Mutating a minibinder against a rhodanese-like protein

The target was a rhodanese-like domain-containing protein from Bacteroidota.

Target sequence: MIAVFMASQCVYGQQTASCEQAEFDAEVRRYLSFEVHAIDVSTLWDKREDVIILDARESEEYRVSHIPGAIHVGYRQFDPKSLESIPKEASIVVYCSIGYRSEKIAGRIQDAGFKHVENVFGSIFEWTNRGYPLVDARGEPTERLHTYSRKWSRWVNHPSVIKTW

Starting binder sequence: QQQSQESIRRQIALRIMMIRFRRRIKRAAERAGPKTRKILRKLYRLFAYLTRILIAQLEREAAEEEEQQHQQQ

In silico complex, binder last:
Amino acid sequence: MIAVFMASQCVYGQQTASCEQAEFDAEVRRYLSFEVHAIDVSTLWDKREDVIILDARESEEYRVSHIPGAIHVGYRQFDPKSLESIPKEASIVVYCSIGYRSEKIAGRIQDAGFKHVENVFGSIFEWTNRGYPLVDARGEPTERLHTYSRKWSRWVNHPSVIKTW
Amino acid sequence: QQQSQESIRRQIALRIMMIRFRRRIKRAAERAGPKTRKILRKLYRLFAYLTRILIAQLEREAAEEEEQQHQQQ
């Protein structure tokens, strides 16, 4: 009984990624299937210098701002051949606005044989809400964030952020 | 299209080099004395700086190519 309970706790621990705000957390969960392991933005922050960070948003969104060090691979134009030089054992983290598009891209990367692929739960919206840094197309710090649409902008609520759509 | 993929590949290659170099420096620093650790930190900072410059240059070149292709269409 105790060993079974402890094993169950370990499985739940792998799927306990969350957003700080309960309403946003629930909204993100409605869109994710969790076919790809999802991590918190705080986990990404801790390991950001040791992983390949891929931005699965459109060019317009990326150019407004992105997570420092992220490489733009896109959503509609994503091509797995862009990753052909990466060792299959490399650690890859994919993000988008909230985690939906990036879950799909991460799944395709896993299907291509990559062994360590993770999605970011709440993605750049949660990253921004927690006050983590953003950089613009020139690599300079910025407070601007493209929120995909006016509808989705409601989920970005850090007081310093200048929202565009 | 092929140009965009090549820029992504080059950026990823530089990122991988940076990650591998960071790991090697950390391993060496764990075995090193204080004087050698200081030198290793300086080497890492220099390498990371140069790599960020190269990545920023690749991003600027990709953006300029995108603009030129748009203007030619």

All structures and binding changes came from computation rather than measurement.

1. Introducing p.Gln5Val and p.Glu59His into the binder favored predicted binding. On helix 1, Val5 gave up glutamine's hydrogen bond to target Asp79 but rested against both Asp79 and Lys81. On helix 2, His59 lost glutamate's hydrogen bond to target Tyr62 and only grazed Ala137. Added nonpolar contact or the removal of a charge may have helped, and this candidate became the working design.

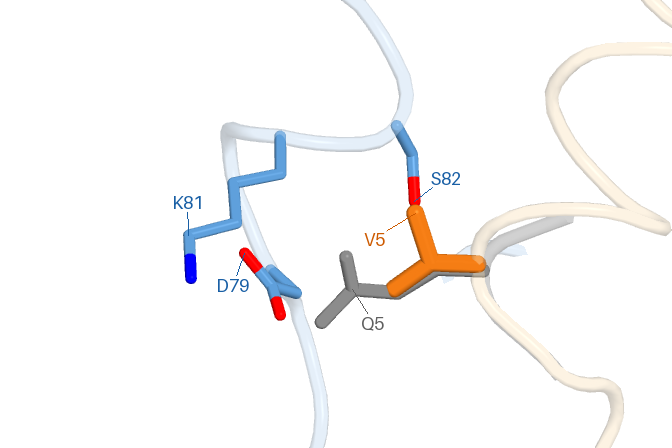
The p.Gln5Val site, with the old side chain gray, the new one orange, and target Asp79, Lys81 and Ser82 blue. Here and below, any dashes link polar atoms that lie close in one sampled model; some don't hold up in repeat predictions, and the text doesn't count them.

2. Two changes were made, p.Arg9Lys and p.Lys38Arg, and predicted binding stayed about the same. Lys9 lost arginine's hydrogen bond to the backbone of target Lys81 but kept the salt bridge to Glu84, suggesting that either positive side chain served. Binder position 38 had no stable contact in either form. Neither mutation was kept.

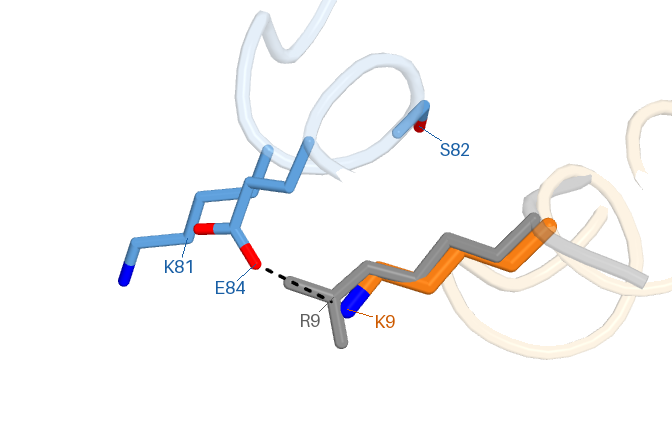
The p.Arg9Lys site with target Lys81, Ser82 and Glu84.

3. The prediction for p.Ile19Thr with p.Arg22Lys was a large setback. On helix 1, Ile19 had lain against target Asp50 and Val51, whereas the smaller, polar threonine only brushed Glu49 and Asp50. Binder Arg22 had formed salt bridges with both acids, but lysine reached only Glu49. Either loss could have mattered, and both mutations were dropped.

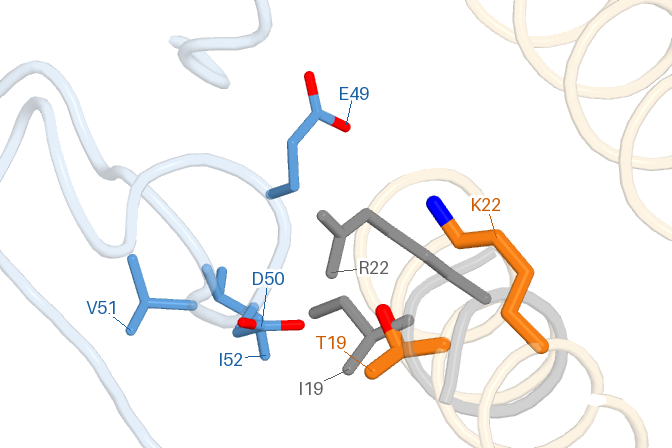
The p.Ile19Thr and p.Arg22Lys sites with target Glu49, Asp50, Val51 and Ile52.

4. When p.Val5Ile and p.Glu65Ala went into the binder, predicted affinity held. Ile5 stayed against target Asp79 and exchanged Lys81 for Ser82, apparently an even trade. Binder position 65 made no lasting contact before or after, and the working design stood.

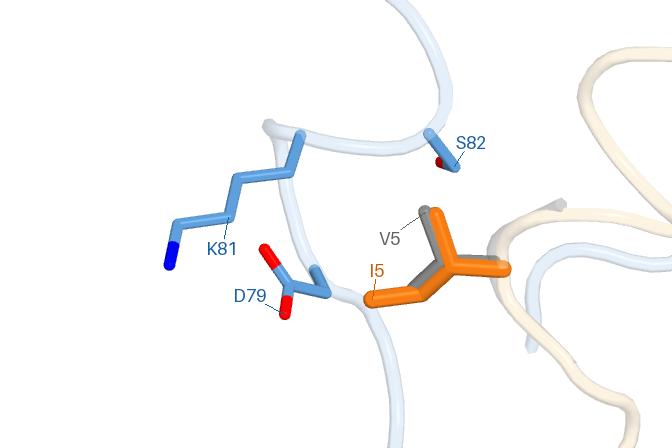
The p.Val5Ile site with target Asp79, Lys81 and Ser82.

5. Together, p.Gln1Asn and p.Arg9Lys had a neutral influence on modelled binding. At the binder's tip, glancing contacts with target Ser59 and Arg63 gave way to a hydrogen bond from the Asn1 backbone to Ser59. Binder Lys9 again kept the bridge to target Glu84 and lost the bond to Lys81. Neither mutation was retained.

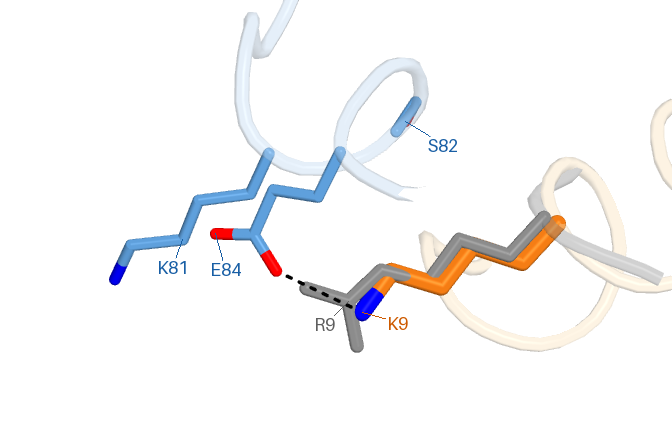
The p.Arg9Lys site beside target Lys81, Ser82 and Glu84.

6. The binder received p.Arg60Leu and p.Ala63Glu, and the computed outcome was an improvement. Neither helix 2 position had engaged the target steadily. Now Leu60 lay against target Ala137 and Arg138, while Glu63 formed a salt bridge with target Arg63. Binder Tyr44 and Tyr49 gained hydrogen bonds to target Glu49 and Glu140, respectively, and binder Ile53 met target Gly139. A less positive helix plausibly suited the two target arginines. Both mutations entered the working design.

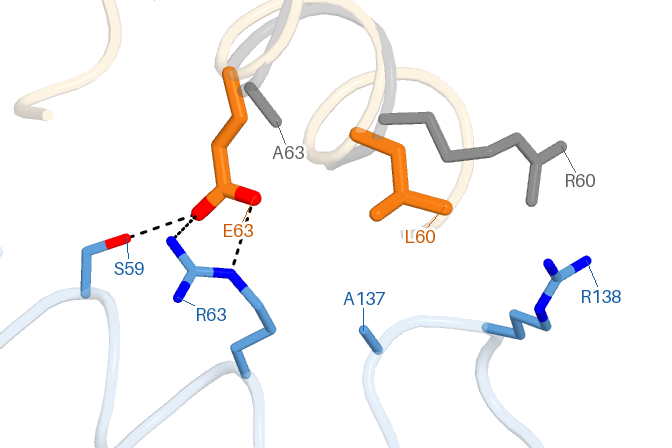
The p.Arg60Leu and p.Ala63Glu sites with target Ser59, Arg63, Ala137 and Arg138, the old binder overlaid on the new pose.

7. For p.Ser4Met with p.Arg9Lys, the prediction was an improvement. Neither serine nor methionine at position 4 touched the target consistently, and Lys9 again kept the bridge to target Glu84 while losing the bond to Lys81. Binder Tyr49 added packing against target Glu140, but the contacts did not clearly explain the gain. Both mutations were carried forward.

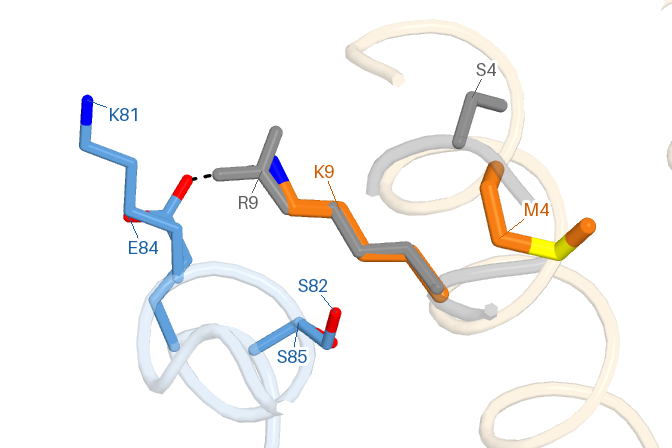
The p.Arg9Lys and p.Ser4Met sites with target Lys81, Ser82, Glu84 and Ser85.

8. With p.Ile19Asp and p.Ala56Ser in the binder, predicted affinity fell. Asp19 lost isoleucine's packing against target Asp50 and Val51, and binder Arg22 lost its bridge to Asp50. Placing a carboxylate beside an acidic loop probably outweighed the new hydrogen bond from binder Ser56 to the backbone of target Gly139. The candidate was discarded.

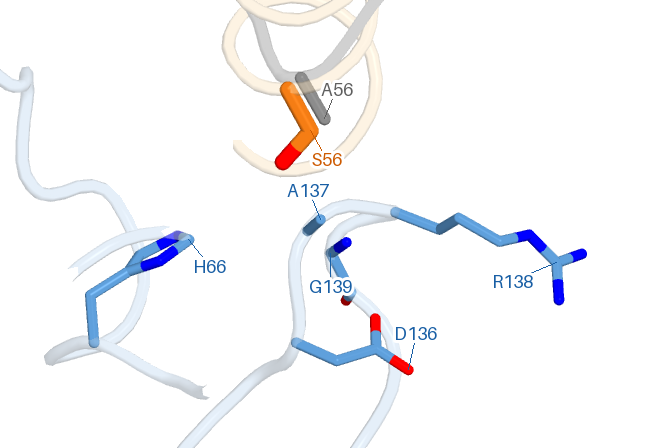
The p.Ala56Ser site with target His66, Asp136, Ala137, Arg138 and Gly139.

9. The pair p.Arg23Gln and p.Arg52Gln left modelled binding about level. Gln23 turned a faint contact with target Asp50 into a hydrogen bond. Gln52 lost arginine's contacts with target Pro68, Val135 and Gly139, and binder Tyr49 let go of target Glu140. Either the gain offset the losses or those contacts contributed little. The working design was unchanged.

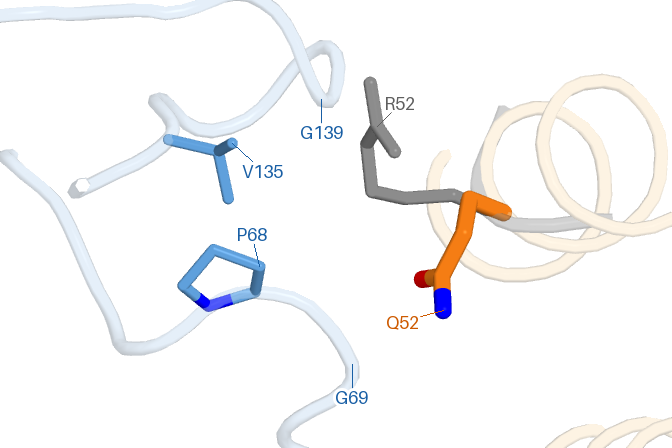
The p.Arg52Gln site with target Pro68, Gly69, Val135 and Gly139.

10. The mutations p.Ala56Thr and p.Glu67Arg were made, with essentially no change in predicted binding. Thr56 sat against target Arg138 as alanine had, and binder position 67 still lacked a steady partner. Hydrogen bonds from binder Tyr49 and Arg52 to target Glu140 and Gly139 disappeared, again suggesting that they were dispensable. Neither mutation was adopted.

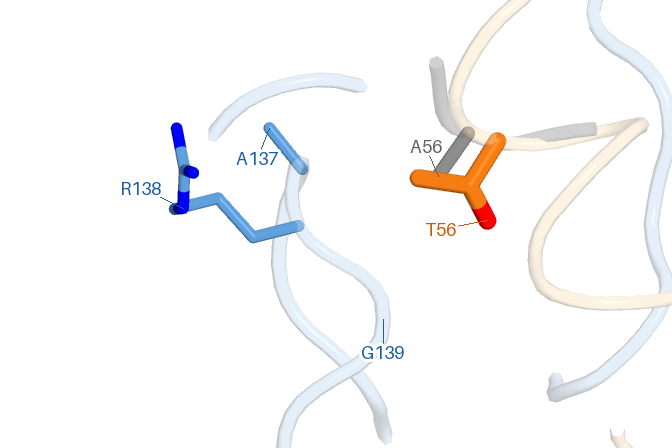
The p.Ala56Thr site with target Ala137, Arg138 and Gly139.

11. The computed result for p.Ile8Val with p.Ile16Met was neutral. The shorter Val8 lost target Val73 but kept Ser82, while binder Met16 preserved the contact with target Ile52. These helix 1 positions seemed to tolerate modest changes in hydrophobic shape. The working design stayed in place.

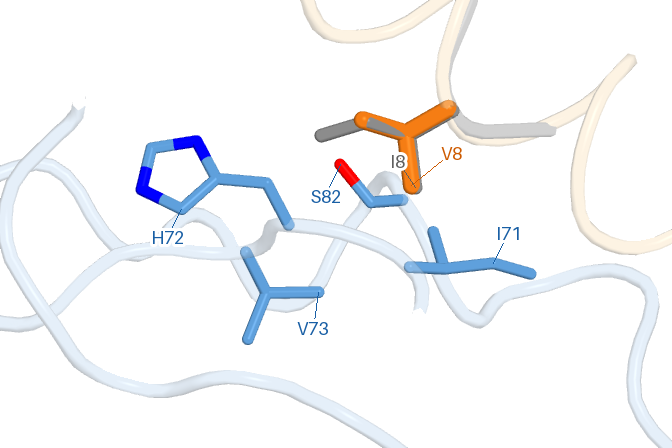
The p.Ile8Val site with target Ile71, His72, Val73 and Ser82.

12. Once p.Gln11Phe and p.Ile53Asn were introduced, predicted affinity fell sharply. Phe11 touched target Ile71 as glutamine had, but Asn53 lost isoleucine's contact with target Gly139. Binder Tyr44 and Tyr49 also lost their hydrogen bonds. A polar residue may have unsettled helix 2, or the bulky ring may have fitted poorly, but the two effects could not be separated. Both mutations were rejected.

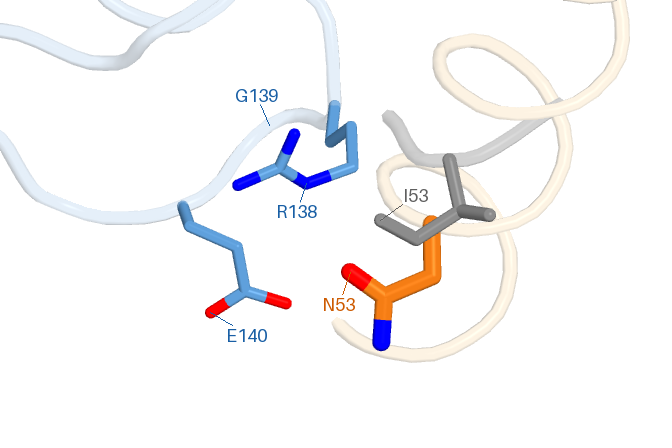
The p.Ile53Asn site with target Arg138, Gly139 and Glu140.

13. Combining p.Ile19Met and p.Tyr44Met had a neutral effect on predicted binding. Unlike threonine or aspartate, Met19 maintained the packing against target Asp50 and Val51, consistent with a need for nonpolar bulk. Met44 lost tyrosine's hold on target Glu49, which gained a salt bridge with binder Arg15. The candidate was set aside.

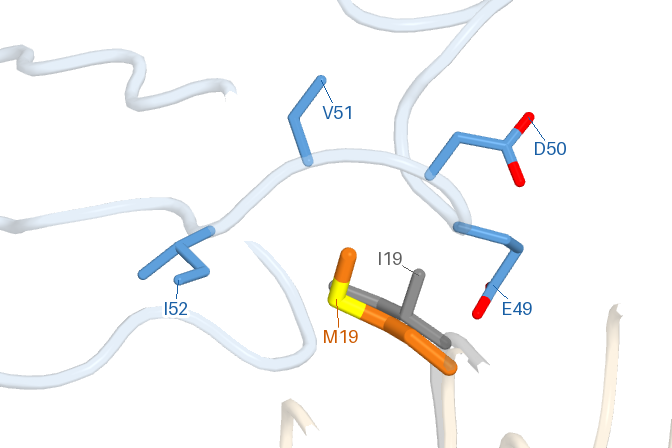
The p.Ile19Met site with target Glu49, Asp50, Val51 and Ile52.

14. The binder was given p.Ile16Val and p.Tyr44Gln, and computed binding was about the same. Val16 still reached target Ile52, whereas Gln44 lost the hydrogen bond to target Glu49 and only skimmed it. The tyrosine therefore appeared unnecessary. Neither mutation went forward.

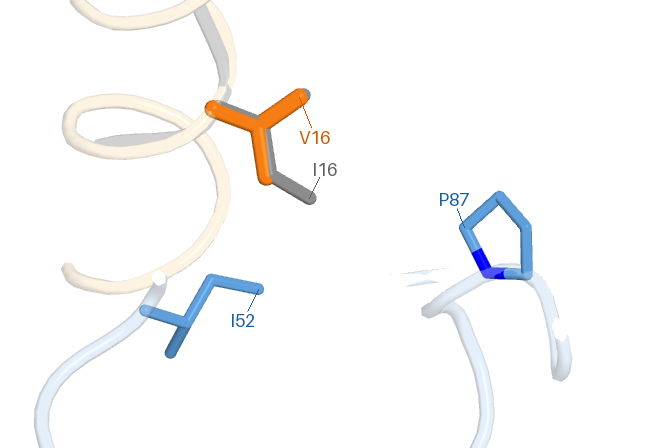
The p.Ile16Val site with target Ile52 and Pro87.

15. The prediction for p.Ile19Asp with p.Glu63Arg was a setback. Asp19 only grazed target Glu49 and Val51, and binder Arg22 again lost its bridge to target Asp50. The new binder Arg63 hydrogen-bonded to target Ser59 but put a positive charge beside target Arg63, where there had been a salt bridge. Repulsion was plausible at both sites, and the candidate was dropped.

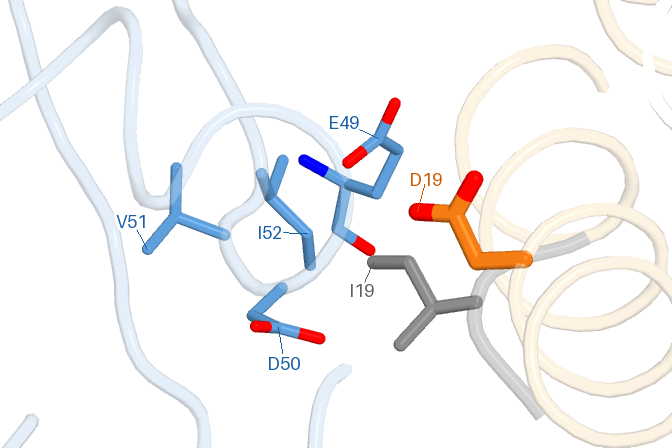
The p.Ile19Asp site with target Glu49, Asp50, Val51 and Ile52.

16. When p.Tyr44His and p.His59Tyr were put in, modelled affinity held. Binder His59 by now lay against target Tyr62 and His72. Tyrosine kept both, reached target Arg63 and hydrogen-bonded to Ser59. Binder His44 retained only a faint contact with target Glu49. The added contacts brought the pair no net benefit, and the working design remained.

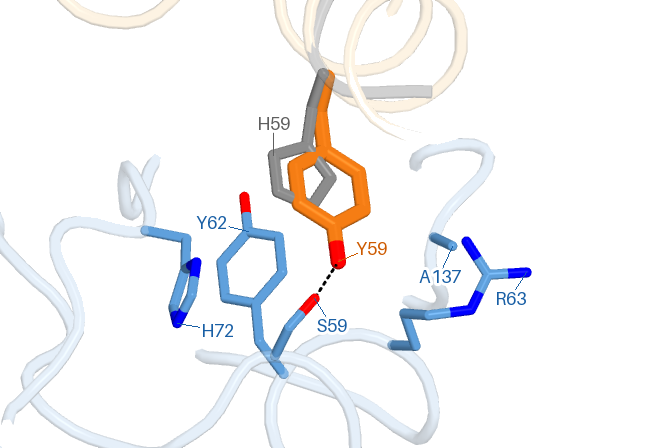
The p.His59Tyr site with target Ser59, Tyr62, Arg63, His72 and Ala137.

17. Introducing p.Arg22Pro and p.Ala56Lys strongly disfavored predicted binding. Pro22 lost the salt bridges to target Glu49 and Asp50 and, lacking a backbone amide hydrogen, may have distorted helix 1. Lys56 gave up alanine's contact with target Arg138 and only brushed Glu140, perhaps because a long, positive side chain fitted poorly beside arginine. Neither mutation was kept.

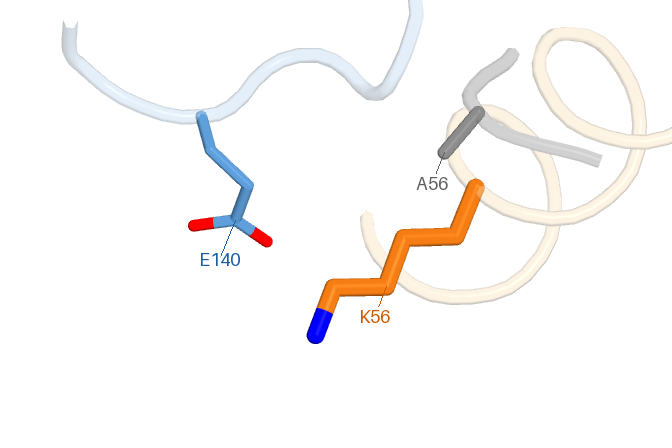
The p.Ala56Lys site with target Glu140, the old binder overlaid on the new pose.

The best design was candidate 7, which carried p.Ser4Met, p.Gln5Val, p.Arg9Lys, p.Glu59His, p.Arg60Leu and p.Ala63Glu. Its predicted binding was far better than that of the starting binder, and its interface was modelled with confidence.

Final binder sequence: QQQMVESIKRQIALRIMMIRFRRRIKRAAERAGPKTRKILRKLYRLFAYLTRILIAQLHLEAEEEEEQQHQQQ

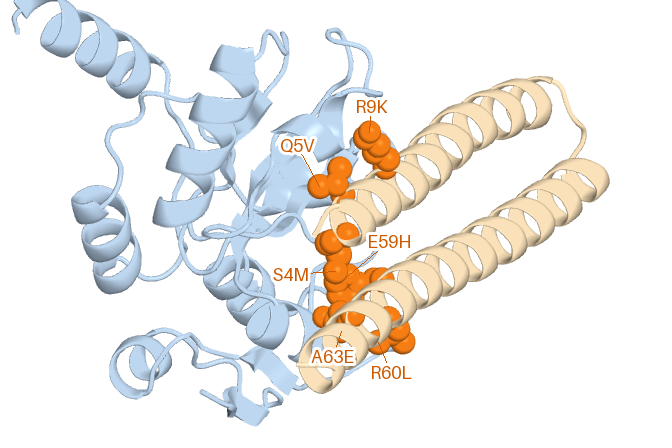
The whole final complex, with the target pale blue, the binder pale orange and side chains that differ from the start as orange spheres.

On binder helix 1, the predictions favored isoleucine or methionine at 19 against target Asp50 and Val51, with arginine at 22 bridging target Glu49 and Asp50. Hydrophobic side chains at binder positions 5, 8 and 16 and a positive one at 9, facing target Glu84, extended that surface. Binder Ile12 and Arg15 also made contacts but were never varied.

On binder helix 2, the predictions favored isoleucine at 53, a small residue at 56 and leucine at 60 along the target's Ala137 to Gly139 loop. Histidine or tyrosine suited binder position 59, and glutamate suited 63, opposite target Arg63. Binder positions 44 and 52 were more forgiving.

The predictions disfavored candidates with a small polar or acidic residue at binder position 19, lysine or proline at 22, a positive charge at 56 or 63, or Phe11 together with Asn53. Because every mutation came paired with another, these individual preferences remained inferences.